# A nanobody against TnpV, one side chain at a time

The starting design is a nanobody (VHH) of 125 residues, set against a largely helical surface of the TnpV protein from Clostridia. The target sequence shown may be a single domain of that protein.

Target: MLEEMTYKEVDGLLYPQIEMPDETEDLTKLGKYGRMAMNYLKENEPARYKTLMRFGKMYEKMSAVEEEANQLYDQLEMQYLAKHKPQNPSSTMEMWKIREQAKMQAEEVVLNQIVMRFH

Starting design: EVQLVESGGGLVQPGGSLRLSCAASGFTFSKNKMSWVRQAPGKGLEWIGRILQIGLTDYNPSLKSLVTISRDNSKNTLYLQMNSLRAEDTATYYCARLVITLDDDGNVIDVLDYWGQGTTVTVSS

Computed backbone of the complex, before any changes:
């Protein structure tokens, strides 16, 4: 079914008002991994990048990548923290190092397996 | 209860093609990673490949030219397309749900936590 189209009258003639797909506002909502995946496509798969942008499908694709990336990141970070406890539970320095290691290993996996790939 | 039911197996001639299906229930299929594994008679398990929720695939390099994994999240169904089949591809084929996790040494591994009963493919003249 065709959407109802609006028309603008100029000098007695009617012109259809058709807006091109515009994802600019949605793309600002992408988080870290969605933006990284988009940049990966721009640099390494420019034809794919242009296709997704042209048809207004970039946000849909990149937000799905971001959601899966964040899900795995959170899971791996949690599992790392469960397996690696400080020898001194009162040491803030030891706890900070363990938390940073959990984040680094989770991010490395997520980038390699999900984000930095053809989408 | 998680259930995975494979179908589409049977007898096929060498050089032929076959598509296997795996019907999933008892979990949110679209939020889960999946895998295919096979076992030839008298042999161990051989990993075929995996597919992420978003459709990204990774394959056993020795099988990459023969297989394609796909999924239809709206139908809760996983597929395995096999082409140019050979006698050595005779096996029972299993679909499985995959979780990416850490092992005891801190290495990232794939774990197959639920399996189907399998469907048998025979490639013979």
């Amino acid at each position: 079914m065709l959407e109802e189209m609006t028309y603008k009258e100029v000098d007695g003639l009617l012109y259809p008002q058709i807006e091109m797909p515009d994802e600019t506002e949605d793309l600002t909502k992408l988080g870290k991994y969605g933006r990284m995946a988009m940049n990966y496509l721009k640099e390494n798969e420019p034809a794919r990048y242009k296709t997704l942008m042209r048809f207004g499908k970039m946000y849909e694709k990149m937000s799905a990548v971001e959601e899966e990336a964040n899900q795995l990141y959170d899971q791996l970070e949690m599992q790392y923290l469960a397996k690696h406890k400080p020898q001194n539970p009162s040491s803030t320095m030891e706890m900070w190092k363990i938390r940073e290691q959990a984040k680094m290993q989770a991010e490395e996996v997520v980038l390699n397996q999900i984000v930095m790939r053809f989408h | 209860e998680v259930q995975l039911v494979e179908s589409g197996g049977g007898l096929v001639q060498p050089g032929g093609s076959l598509r296997l299906s795996c019907a999933a229930s008892g979990f949110t299929f679209s939020k889960n990673k999946m895998s295919w594994v096979r076992q030839a008679p008298g042999k161990g398990l051989e990993w075929i490949g995996r597919i992420l929720q978003i459709g990204l695939t990774d394959y056993n390099p020795s099988l990459k030219s023969l297989v394609t994994i796909s999924r239809d999240n709206s139908k809760n169904t996983l597929y395995l397309q096999m082409n140019s089949l050979r006698a050595e591809d005779t096996a029972t084929y299993y679909c499985a749900r995959l979780v990416i996790t850490l092992d005891d040494d801190g290495n990232v591994i794939d774990v197959l936590d639920y399996w189907g009963q399998g469907t048998t493919v025979t490639v013979s003249s």

All structures and outcomes here are computed, and none has been confirmed by experiment. Residues are numbered sequentially along each chain, without an antibody numbering scheme.

The binder's CDR1 and CDR2 loops gather around target Glu68, which forms a salt bridge with Lys33 and lies against Leu52, Gln53 and Ile54. Further along CDR2, Leu56, Thr57 and Asp58 meet the target's tail around Arg117. CDR3 follows the target helix from Leu72 to Lys83 and also reaches target Val109.

Each round makes one edit to the parent sequence, meaning the best design so far.

## CDR3 opposite target Val109

In round 1, swapping V108A into the parent sequence boosts predicted binding. This CDR3 position rests against target Val109 as either valine or alanine. The contacts change elsewhere, as binder Leu102 leaves target Tyr80 and Lys83 and meets Gln105. The smaller side chain may let the loop settle more comfortably, and the edit is carried forward.

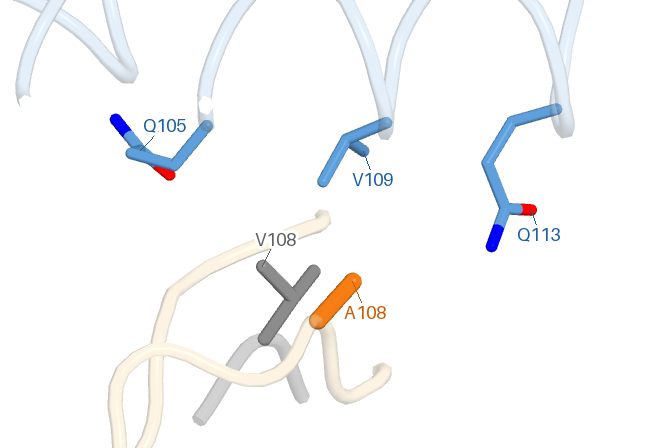
V108A beside target Gln105, Val109 and Gln113, with the old side chain in gray, the new one in orange and target residues in blue. Each close-up shows one of several predicted models, with close polar atoms joined by dashes; some don't hold up in repeat predictions, and the text doesn't count them.

## The target's Glu68 helix and Gln113

Round 2 brings K31M, predicted to be a far worse binder. Lys31 in CDR1 hydrogen-bonds to target Gln71 through its backbone, whereas the methionine variant cannot be placed reliably on the target. Methionine has the same backbone, so that contact does not explain the loss. Lysine stays.

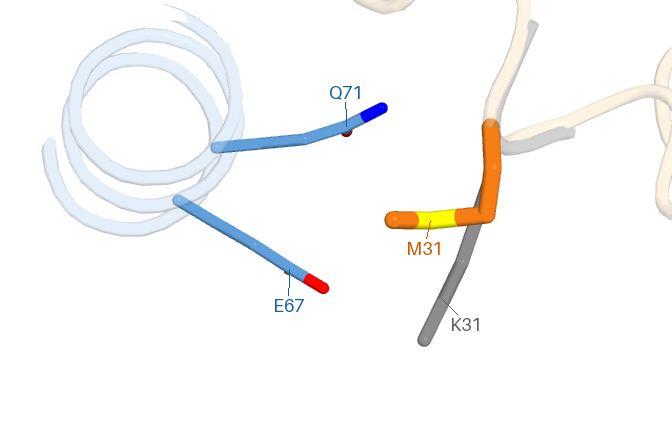
K31M, overlaid on the parent's pose, near target Glu67 and Gln71.

The computed effect of R50Y in round 3 is a large reduction in binding. Arg50 in CDR2 hydrogen-bonds to target Gln113 while sitting close to the like charge of target Arg117. Tyrosine would remove that repulsion, yet no dependable binding mode emerges. The arginine's reach and hydrogen bond may be worth more than its charge costs, and the edit is dropped.

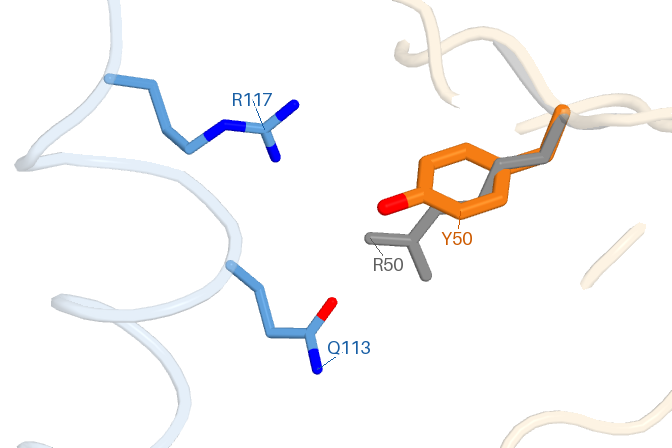
R50Y, overlaid on the parent's pose, with target Gln113 and Arg117.

Adding R50H in round 4 is expected to make binding much weaker. Histidine is shorter than arginine and mostly uncharged, and it too leaves the binder's placement uncertain. Plausibly neither ring can reproduce the link to target Gln113. The parent sequence keeps Arg50.

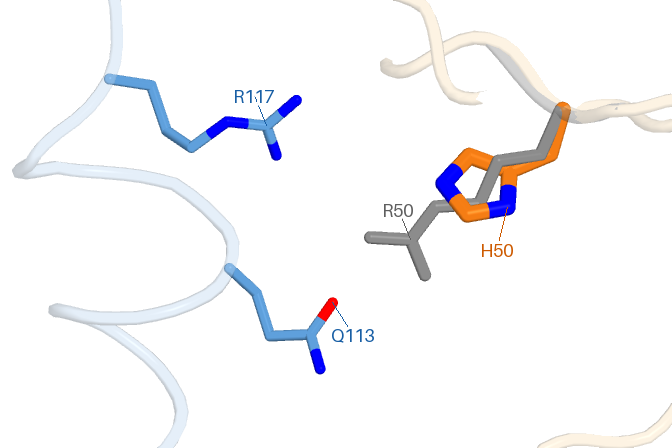
R50H, overlaid on the parent's pose, with target Gln113 and Arg117.

Swapped into the parent sequence in round 5, I100Q severely impairs predicted binding. Ile100 in CDR3 lies against target Leu72 and makes a backbone hydrogen bond to Gln75. With glutamine there is no trustworthy complex to inspect, but a polar amide is probably a poor partner for the leucine's hydrocarbon surface. Isoleucine is retained.

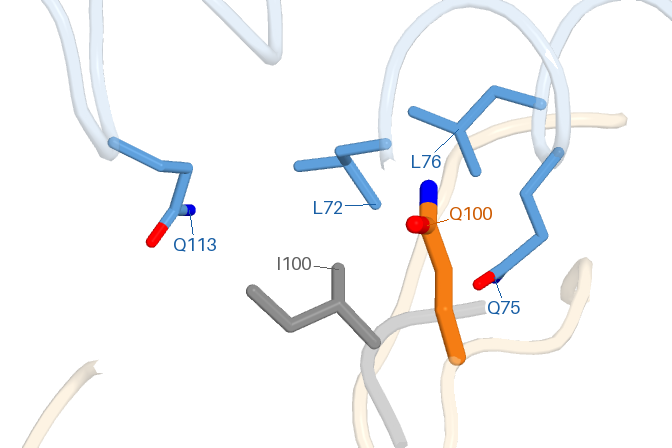
I100Q, overlaid on the parent's pose, among target Leu72, Gln75, Leu76 and Gln113.

Round 6 tries Q53R, modelled as a far worse binder. Gln53 in CDR2 leans on target Glu68, shares a backbone hydrogen bond with it, and also bonds to Gln71. Arginine might seem suited to this acidic neighbourhood, but the variant finds no well-defined position and is set aside. Its long side chain may be hard to accommodate where binder Lys33 already pairs with Glu68.

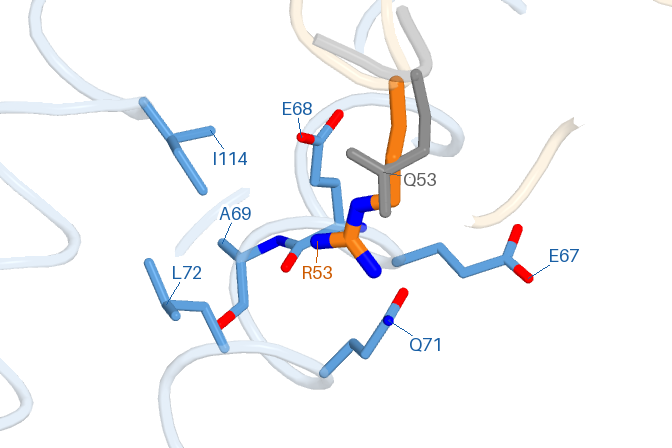
Q53R, overlaid on the parent's pose, near target Glu67, Glu68, Gln71 and Leu72.

In round 7, the predicted effect of Q53Y on binding is a reduction. Tyrosine keeps the glutamine's contacts, adds packing against target Gln71, and hydrogen-bonds to the backbone of Glu67 and Glu68. Nearby, binder Lys31 gains a salt bridge to target Glu67. In CDR3, however, Leu102 loses its packing against target Leu76, Gln79 and Gln105. The local gains appear to come at the expense of the other loop's fit, and the edit is not kept.

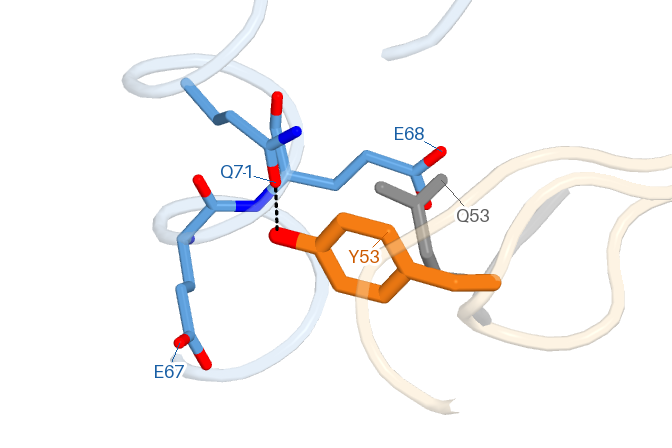
Q53Y with target Glu67, Glu68 and Gln71.

## CDR3 along target Leu72 to His84

Adding G106D in round 8 is expected to tighten binding. The binder's glycine only grazes target Gln105, whereas aspartate rests against Tyr80, forms a salt bridge with Lys83 and hydrogen-bonds to His84. Binder Asp104 gives up its own bridge to Lys83, while Leu102 regains contact with target Tyr80. A carboxylate at position 106 seems well placed to serve both the lysine and the histidine. The edit joins V108A in the parent sequence.

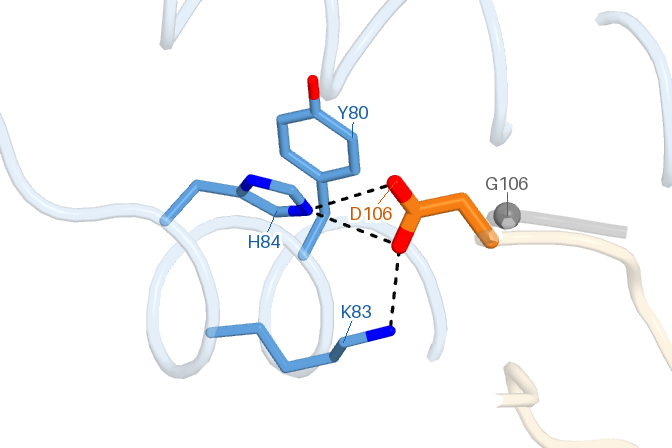
G106D with target Tyr80, Lys83 and His84.

Introduced in round 9, L102W strengthens predicted binding. The binder's leucine touches target Leu76, Gln79, Tyr80 and Gln105. Tryptophan keeps these partners, extends to Ala106 and Val109, and hydrogen-bonds to the backbone of Leu76. The position's backbone bond to Gln79 is lost, as are the bond from binder Gln53 to target Gln71 and the packing of binder Asp106 against Tyr80. The broad indole ring probably repays these losses by filling more of the space between the two helical stretches. This edit is also carried forward.

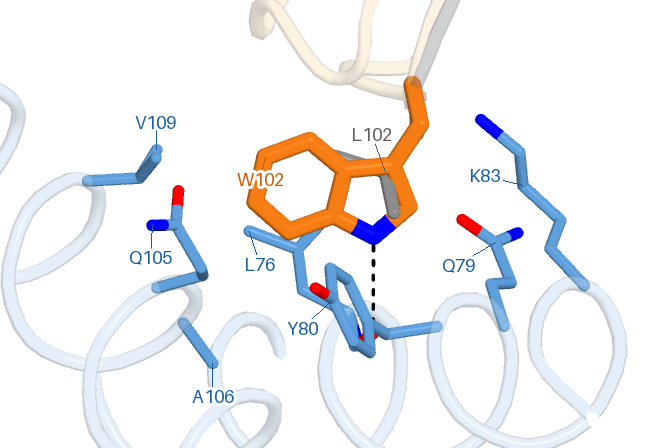
L102W among target Leu76, Gln79, Tyr80, Lys83, Gln105, Ala106 and Val109.

Round 10 makes I100Y, predicted to be a much poorer binder. Where isoleucine sits against target Leu72, tyrosine leaves the complex without a reliable arrangement. Taken with the glutamine result, this suggests that the site needs a side chain both nonpolar and modest in size. Ile100 remains.

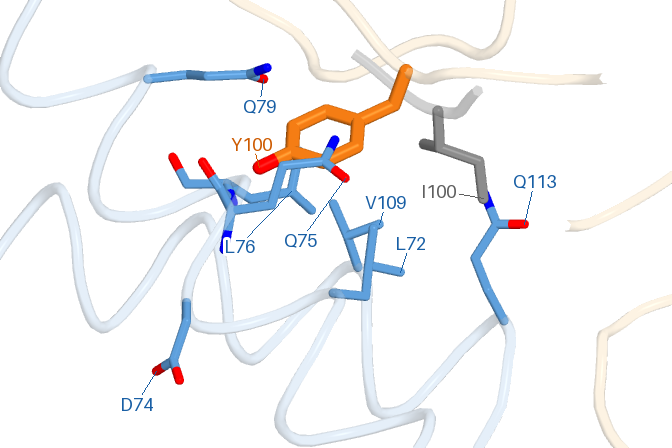
I100Y, overlaid on the parent's pose, near target Leu72, Gln75, Leu76, Val109 and Gln113.

## CDR2 and the flanks of CDR3

The modelled effect of L52Y in round 11 is a large reduction in binding. In the parent sequence, Leu52 now only brushes target Glu68, Gln113, Ile114 and Arg117. Tyrosine makes no consistent contact, and the binder shifts, separating its Lys33 from target Glu68 and its Arg50 from target Gln113. A residue with light contacts can still occupy a confined space, and the ring may simply not fit. The edit is discarded.

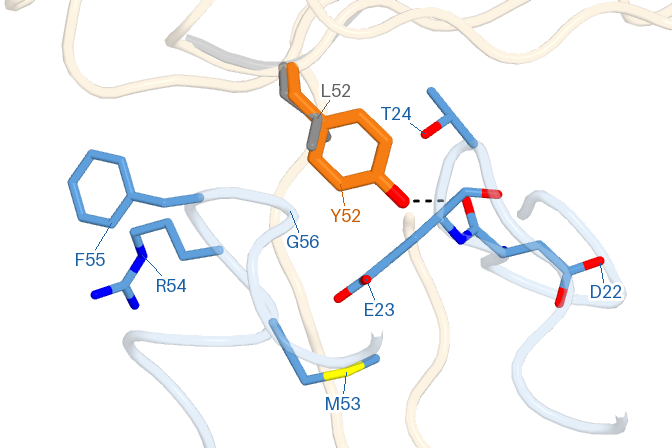
L52Y, with the parent binder overlaid on the variant's pose, near target Asp22, Glu23, Thr24, Met53, Arg54 and Phe55.

Adding V99Y in round 12 is expected to leave binding about the same. Valine and tyrosine alike only skim target Gln75, although binder Gln53 recovers its hydrogen bond to target Gln71. This CDR3 position seems to have room for a ring but little for it to grip. The parent sequence keeps valine.

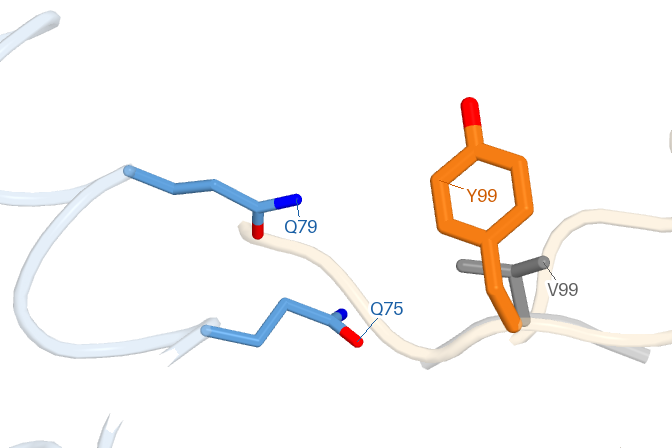
V99Y with target Gln75 and Gln79.

Swapped in for round 13, A108M impairs predicted binding. Methionine keeps alanine's contact with target Val109 and reaches Gln113, and binder Gln53 again bonds to target Gln71. Binder Thr57, however, loses its backbone hydrogen bond to target Arg117. Alanine has now outranked both valine and methionine, which suggests that bulk here disturbs the seating of the binder. Ala108 stays.

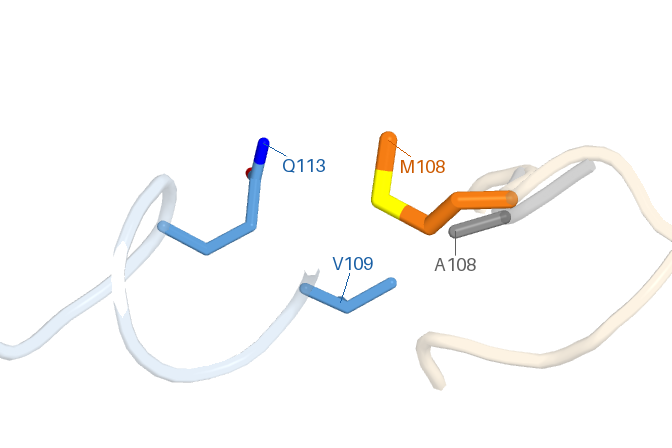
A108M with target Val109 and Gln113.

Round 14 applies R50H to the current parent sequence, and the prediction is a worse binder. Histidine has no lasting contact to replace the arginine's bond to target Gln113. Binder Thr57 also loses its backbone bond to target Arg117, though Leu52 settles against target Glu68. The penalty is milder than in round 4, perhaps because Trp102 and Asp106 now help hold the binder in place. Arginine is retained.

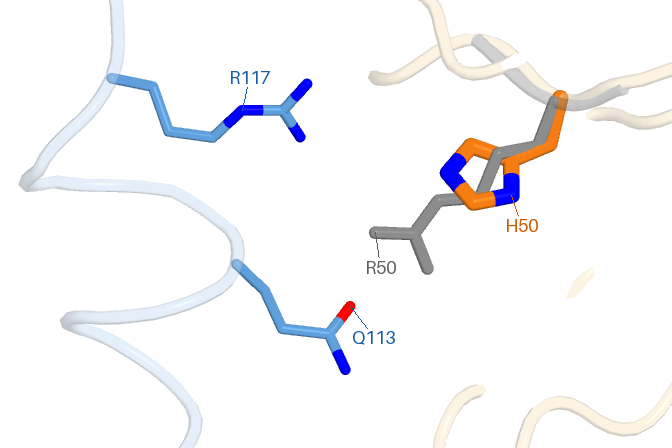
R50H with target Gln113 and Arg117.

In round 15, the computed effect of Q53P on binding is roughly neutral. Proline still lies against target Glu68, but the backbone hydrogen bonds to that residue from binder positions 53 and 54 disappear, along with the one from Lys31 to target Gln71. Since arginine and tyrosine both fare worse than glutamine, albeit in an earlier parent, limited bulk may matter more here than those bonds. The parent sequence is unchanged.

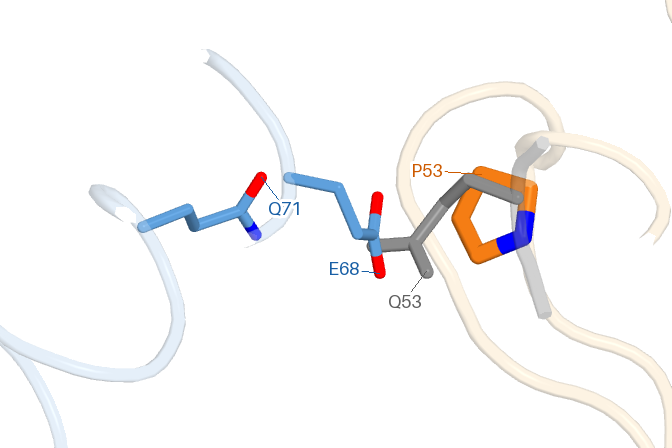
Q53P with target Glu68 and Gln71.

## The interface as a whole

The best design of the series combines V108A, G106D and L102W. Its predicted binding is far better than that of the starting design, and its interface is modelled with confidence.

Final design: EVQLVESGGGLVQPGGSLRLSCAASGFTFSKNKMSWVRQAPGKGLEWIGRILQIGLTDYNPSLKSLVTISRDNSKNTLYLQMNSLRAEDTATYYCARLVITWDDDDNAIDVLDYWGQGTTVTVSS

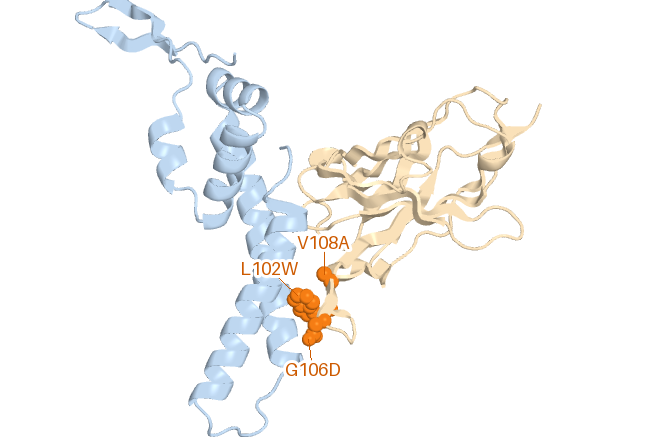
The whole final complex, with the target in pale blue, the binder in pale orange and the side chains that differ from the start as orange spheres.

In CDR3, the predictions favor a large aromatic residue at position 102, where tryptophan spans the target from Leu76 and Tyr80 to Ala106 and Val109. They favor an acidic side chain at 106 facing target Lys83 and His84, a small one at 108 against Val109, and a compact hydrophobic one at 100 against Leu72.

In the other loops, they favor keeping lysine at 31, leucine at 52 and arginine at 50, which reaches target Gln113. Position 53 accepts glutamine or proline against target Glu68. The salt bridges from binder Lys33 to Glu68 and from binder Asp58 to Arg117 are present in the final model, as is the packing of binder Ile54 and Leu56, though no round edits these positions.

The predictions disfavor methionine at 31, the rings tried at 50 and 52, arginine or tyrosine at 53, a polar or bulky residue at 100, and extra size at 108. On this surface, a larger side chain is best avoided when its new contacts come at the cost of another loop's fit.